Biochemist: What is the target?

Structural biologist: A putative competence-damage inducible protein from an Erysipelotrichaceae bacterium, possibly just one domain. The site is a strand and its neighbouring helices. Every structure and binding outcome here is computed, not measured.

Biochemist: The target sequence is: MNAKELSAIFRSSGRTLGAIESLTGGLFCETITSVPGASHFFKGGIVTYMTEEKVRLLNISYEEVDKYGVVSEQIASLMASRGARMLSTDYCVSFTGNAGPETMEGKPVGTVYIGFYCYNKVSVYHFELKGTRDEIRKECVNRAIDILAQLISTNN

The starting 89-residue minibinder is: MLERLRAIFAGVPSVPITNFDVDGEVIETITFRPLKGKDKGKVKITIGDASATVTEDEMLAIHAVLDALSAESEKRFLRELRELLRRQQ

The predicted pose of the binder on its target:
């Protein structure tokens, strides 16, 4: 599945998409908007790269960050649900994790969590990816595209 | 359809999926682990301490059901699935 095919599915469905990115740094948003016509379904994205931006922009508490860490299914879930609310989208994808080269929160390079909000629930996928920093970031985006295509096909 | 689902799980040792309800509470974590060697084409599914080996087609069906269910129906489905897996151990 590629961004062009995902765009066609979203446009035909009438549903909207938003994104909250951390480790991917805007790469998902760039990938989606590179396809002409993205404005018909993609409402936008926010890069909450530093911890304080997750707190400031998404109203995630420092207590939640301290309890779970930012590389966690819990924070990925909050990013997706708060993103969907802020952007007023039917779907929202979130990305948090460690692209390297250093470990983060005791988690190895390649530990990533990708959250998917739709229909008042969030599913968070945990991957242990291999590769360089660039390869890990691209793989996050590629897997998110495949999962979004599956979710929208199932839920019409 | 099956190629897309295979891609989601390809090239990693396992994929834990944690589902959260509207209140931010964890519903459950289900882990899919594609198997190798003589068991290629099969998947180990784990929920809590319960696990069983299923075919890729069975795994895809379970995943599709999870995608389609509301948070409330999903809680019941996962509870029943866990019990079924436990009996298979």
């Amino acid at each position: 599945m590629n961004a062009k095919e995902l765009s066609a599915i979203f446009r035909s469905s009438g549903r909207t998409l938003g994104a909250i990115e951390s480790l991917t740094g805007g790469l998902f948003c760039e990938t989606i908007t590179s396809v002409p016509g993205a404005s018909h379904f993609f409402k936008g994205g926010i890069v909450t790269y530093m911890t304080e931006e997750k707190v400031r922009l998404l109203n995630i508490s420092y207590e939640e960050v301290d309890k779970y860490g930012v590389v966690s299914e819990q924070i990925a879930s909050l990013m997706a649900s708060r993103g969907a609310r802020m952007l007023s989208t039917d779907y929202c994808v979130s990305f948090t994790g460690n692209a390297g080269p250093e470990t983060m929160e005791g988690k190895p390079v390649g530990t990533v969590y990708i959250g998917f909000y739709c229909y008042n629930k969030v599913s968070v996928y945990h991957f242990e990816l291999k590769g360089t920093r660039d390869e890990i970031r691209k793989e996050c985006v590629n897997r998110a595209i495949d999962i979004l295509a599956q979710l929208i096909s199932t839920n019409n | 359809m099956l190629e897309r689902l295979r891609a989601i799980f390809a090239g990693v040792p396992s994929v834990p999926i944690t589902n959260f309800d509207v209140d931010g509470e964890v519903i459950e974590t289900i882990t899919f682990r594609p198997l190798k060697g003589k068991d290629k084409g099969k998947v180990k599914i784990t929920i809590g301490d319960a696990s069983a080996t299923v075919t890729e087609d069975e795994m895809l069906a379970i995943h599709a059901v999870l995608d389609a269910l509301s948070a409330e129906s999903e809680k019941r489905f996962l509870r029943e699935l866990r019990e079924l897996l436990r009996r298979q151990q």

Round one changes binder leucine 5 to serine. What happens?

Structural biologist: Leu5, in the first helix, packs against target Gln150. The replacement is predicted to be advantageous, making this the incumbent, our best design so far. Ser5 hydrogen-bonds to Gln150, as does binder His63, so polar partners may suit that amide. Binder Met1 and Arg4 also gain packing, while Asp67 loses target Thr154.

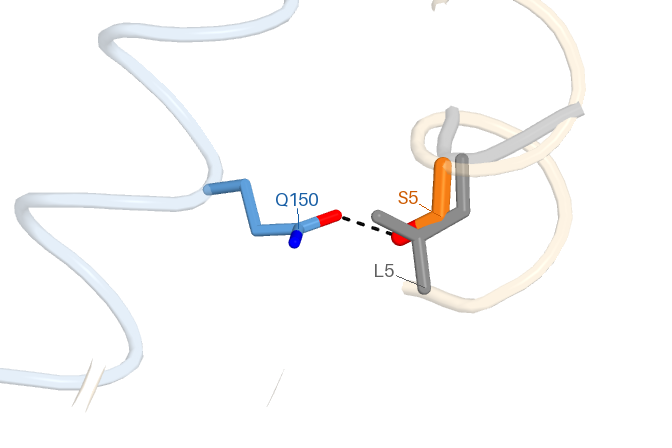
Leucine 5 to serine beside Gln150, with the old side chain gray, the new orange and target residues blue. These views use one predicted model apiece and draw its polar contacts as dashes; the text follows the consensus of the predictions, so the two can differ.

Biochemist: What about alanine 71 to proline?

Structural biologist: Ala71, in the third helix, only grazes target Lys121. Proline is expected to hurt badly, and no reliable pose emerges. Its rigid ring may distort the helix.

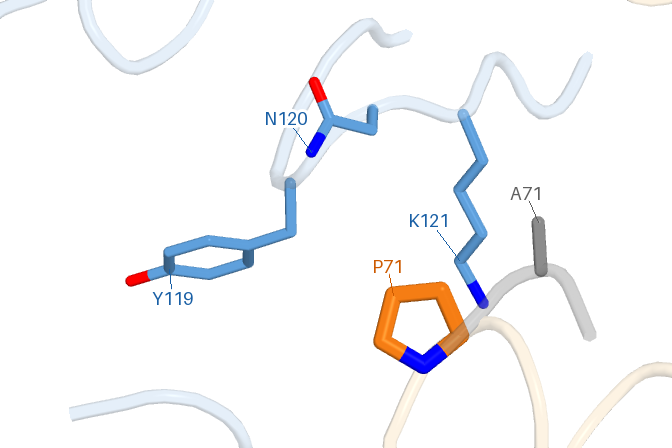
Alanine 71 to proline, overlaid near target Tyr119, Asn120 and Lys121.

Biochemist: And alanine 10 to valine?

Structural biologist: This loop residue hydrogen-bonds through its backbone to target Arg143. Valine is predicted to be very damaging, leaving the binder's placement uncertain. Perhaps the loop cannot accommodate a branched side chain.

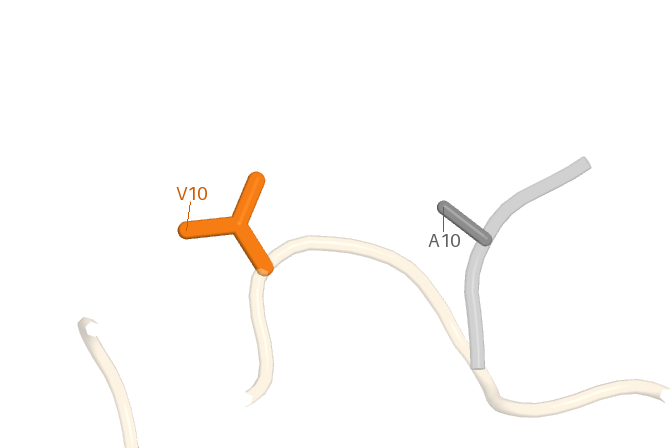
Alanine 10 to valine, with no target residue close enough to draw.

Biochemist: Next is leucine 69 to asparagine.

Structural biologist: Leu69, in a loop, makes a backbone hydrogen bond to target Lys121. The variant is predicted to bind far more weakly, with no dependable pose. Leucine's greasy side chain may hold that backbone in position.

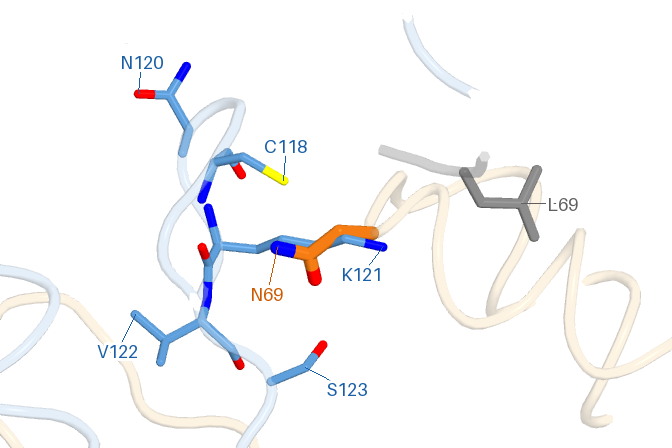
Leucine 69 to asparagine, overlaid near target Cys118 and Asn120 through Ser123.

Biochemist: How does threonine 18 to isoleucine fare?

Structural biologist: Thr18, in the binder's first strand, rests against target Glu73 and pairs backbones with Val124. Isoleucine is expected to hurt greatly. Both contacts survive, and only binder Met1's packing on target Ser153 goes, which hardly explains it. A hydroxyl may suit the nearby carboxylate better.

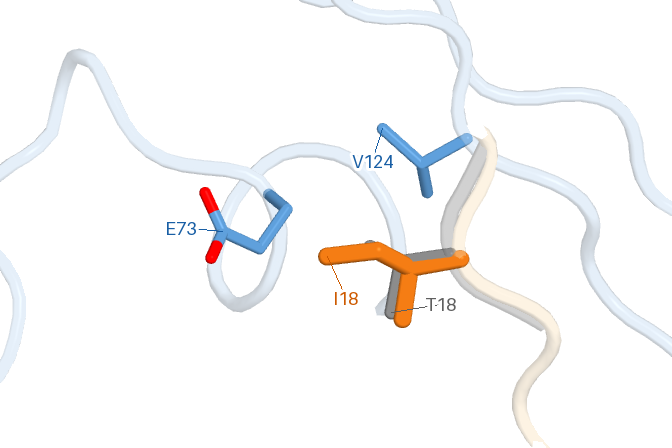
Threonine 18 to isoleucine beside target Glu73 and Val124.

Biochemist: And proline 16 to alanine, in the same strand?

Structural biologist: Pro16 packs on target His126 and shares a backbone hydrogen bond with it. Alanine is predicted to bind more tightly and joins Ser5 in the incumbent. It keeps the bond without the packing. Binder Met1 leaves target Ser153, but Phe20 gains packing on target Val122, and Asp67 a backbone bond to target Lys121. Removing the ring may let the strands settle together.

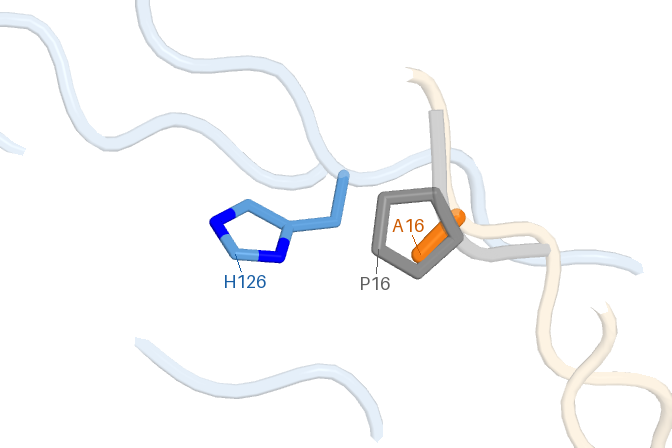
Proline 16 to alanine beside target His126.

Biochemist: What does proline 13 to glutamate do?

Structural biologist: Pro13, in a loop, just brushes target Glu128. The replacement is predicted to be tolerated, without gain, so it is not kept. Glu13 finds no lasting partner. Binder Arg4 gains target Ala149 while Val12 loses target Phe127, possibly an even trade.

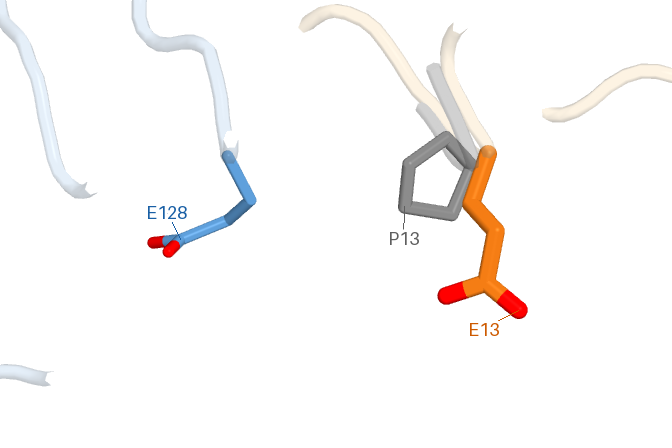
Proline 13 to glutamate near target Glu128.

Biochemist: Back at position 69, what about leucine 69 to phenylalanine?

Structural biologist: Leu69 still has its backbone bond to target Lys121. Phenylalanine is expected to hurt. That bond persists, but binder Phe20, His63 and Asp67 lose contacts with target Val122, Tyr125 and Lys121, respectively. Given the asparagine result, leucine's shape and hydrophobicity probably both matter.

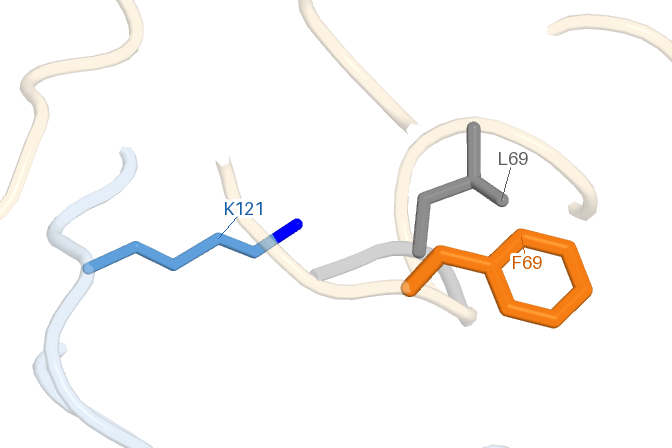
Leucine 69 to phenylalanine beside target Lys121.

Biochemist: And phenylalanine 9 to tyrosine?

Structural biologist: Phe9, in the first helix, scarcely reaches target Arg143. Tyrosine is predicted to be damaging. It stays equally peripheral, yet binder Ile8 loses target Asp146, and Asp67 its bond to target Lys121. The added hydroxyl may disturb the binder's own packing.

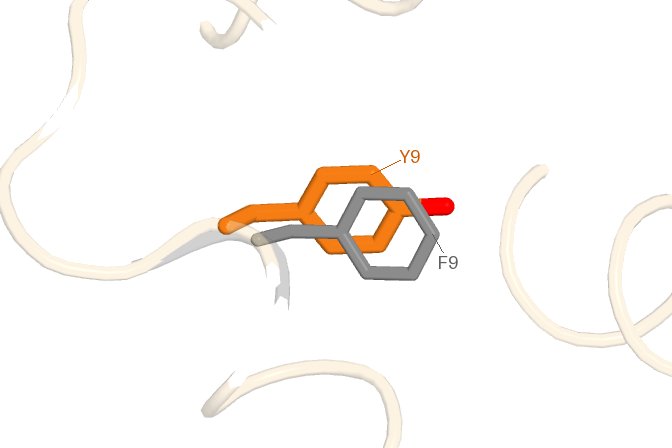
Phenylalanine 9 to tyrosine, with no target residue within drawing range.

Biochemist: The next round has arginine 4 to tryptophan.

Structural biologist: Arg4, in that same helix, lies against target Met1. Much weaker binding is predicted, and the complex has no convincing arrangement. A stiff, bulky ring may not fit where a flexible, charged chain does.

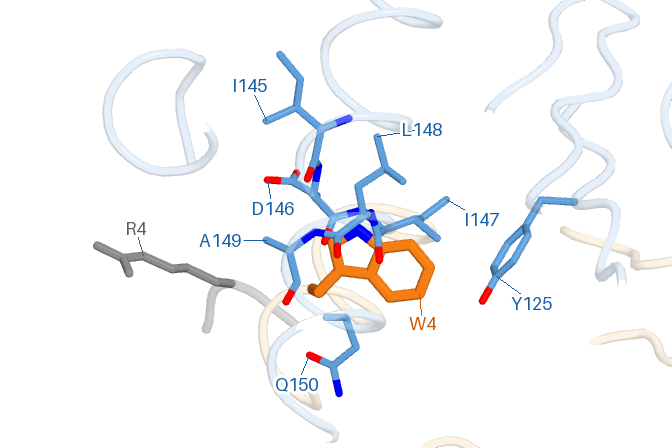
Arginine 4 to tryptophan, overlaid near target Tyr125 and Ile145 through Gln150.

Biochemist: What comes of asparagine 19 to tyrosine?

Structural biologist: In the incumbent's first strand, Asn19 makes only glancing contact with target Val122 and Ser123. Tyrosine is expected to help and is carried forward. It packs on Ser123, its broad ring plausibly covering more of the target strand. Binder Arg4 gains target Ala149, although His63 loses packing on target Tyr125.

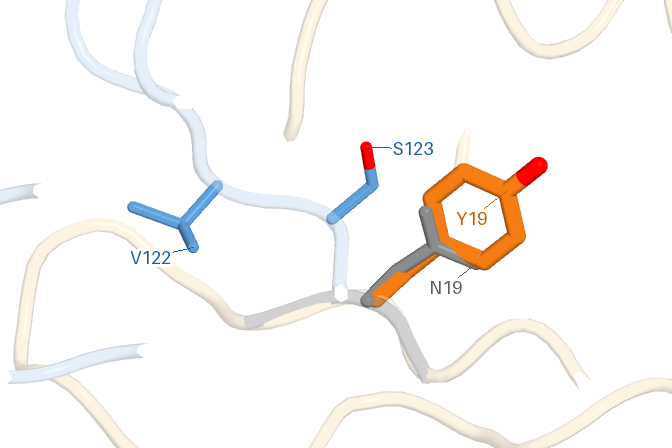
Asparagine 19 to tyrosine beside target Val122 and Ser123.

Biochemist: And valine 12 to glutamine?

Structural biologist: Val12 packs on target Phe127 from a loop. This variant is predicted to bind more weakly. Gln12 keeps Phe127, reaches target Arg143 and hydrogen-bonds to the backbone of target Glu128, while binder Ser5 adds a backbone bond to target Gln150. Those gains don't explain the outcome, though burying an amide beside an aromatic ring may be costly.

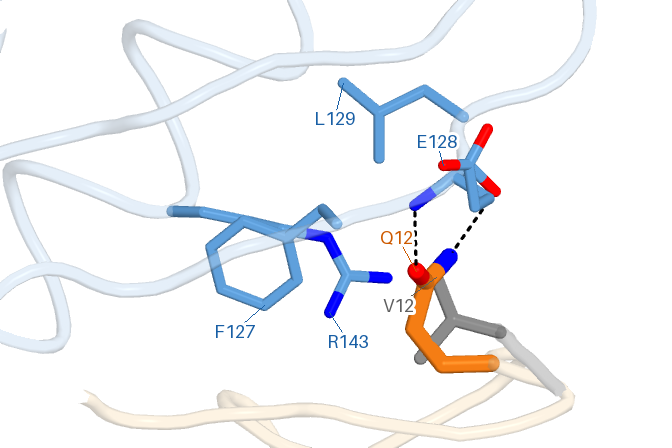
Valine 12 to glutamine among target Phe127, Glu128, Leu129 and Arg143.

Biochemist: How about glutamate 74 to arginine?

Structural biologist: Glu74, in the third helix, forms a salt bridge with target Lys121. Reversing the charge is predicted to be severely damaging. Arg74 has no stable target contact, and the binder docks differently, probably because attraction becomes repulsion.

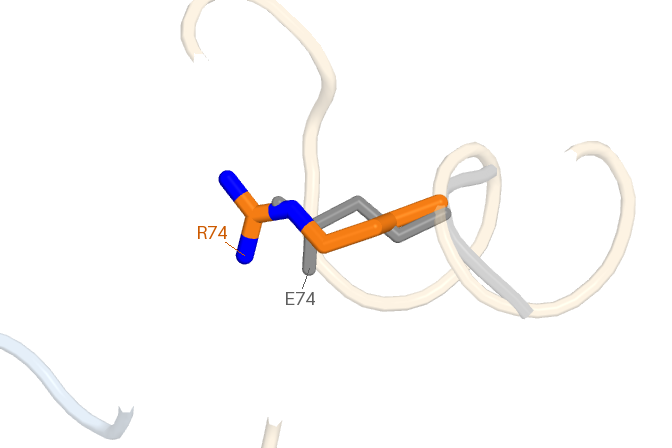
Glutamate 74 to arginine, with the designs superimposed and no target residue near enough to draw.

Biochemist: And valine 15 to methionine?

Structural biologist: Val15, in the first strand, sits against target Phe127. Methionine is expected to hurt a great deal. It retains Phe127 and adds target Tyr125, so the contacts give no clear reason. Valine's compact, branched shape may support the strand better.

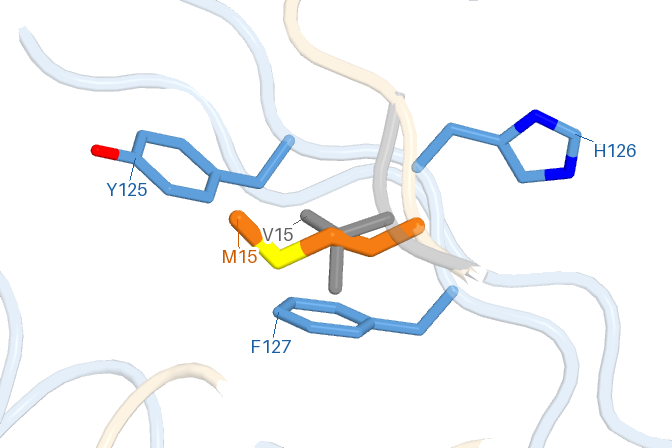
Valine 15 to methionine beside target Tyr125, His126 and Phe127.

Biochemist: What about serine 70 to aspartate?

Structural biologist: Ser70 occupies a loop, with no consistent target contact. Aspartate is predicted to be tolerated but no better, so the incumbent stands. Asp70 also lacks a steady partner, presumably why it matters little.

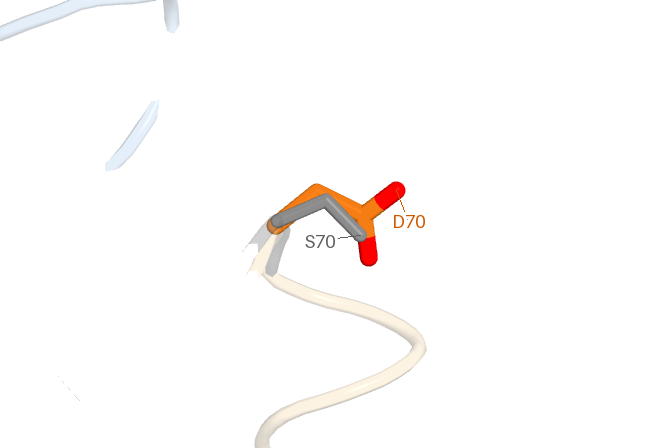
Serine 70 to aspartate, with no target residue close enough to show.

Biochemist: Which design comes out best?

Structural biologist: The one combining leucine 5 to serine, proline 16 to alanine and asparagine 19 to tyrosine. It has a confidently modelled interface and is predicted to bind far more tightly than the start.

Its sequence is: MLERSRAIFAGVPSVAITYFDVDGEVIETITFRPLKGKDKGKVKITIGDASATVTEDEMLAIHAVLDALSAESEKRFLRELRELLRRQQ

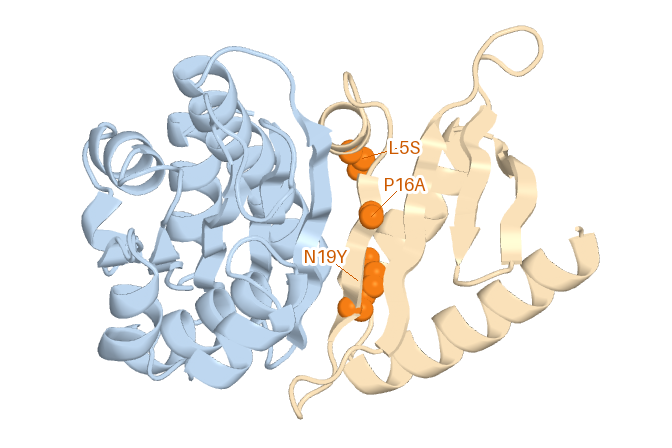
The final complex, target pale blue and binder pale orange, with side chains that differ from the start as orange spheres.

Biochemist: So what does this target want from a binder?

Structural biologist: The predictions favor a strand whose backbone pairs with target His126, Val124 and Val122 through binder Ala16, Thr18 and Phe20. They prefer alanine to proline at 16, a hydroxyl at 18 and tyrosine at 19. Compact hydrophobic Val12 and Val15 cover target Phe127. Binder Ile8 and Ile17 pack on target Tyr125, and Phe20 on the helix bearing target Glu73, though these three go unvaried.

Target Gln150 takes polar partners in binder Ser5, His63 and Asp67. Target Lys121 takes acidic Glu74 and backbone bonds from binder residues 66, 67 and 69, with leucine preferred at 69.

The predictions argue against a positive charge at binder position 74, proline at 71, tryptophan at 4, tyrosine at 9, valine at 10, isoleucine at 18 and longer side chains at 12 or 15, even when these add contacts. Positions 13 and 70 accept an acidic residue without predicted benefit.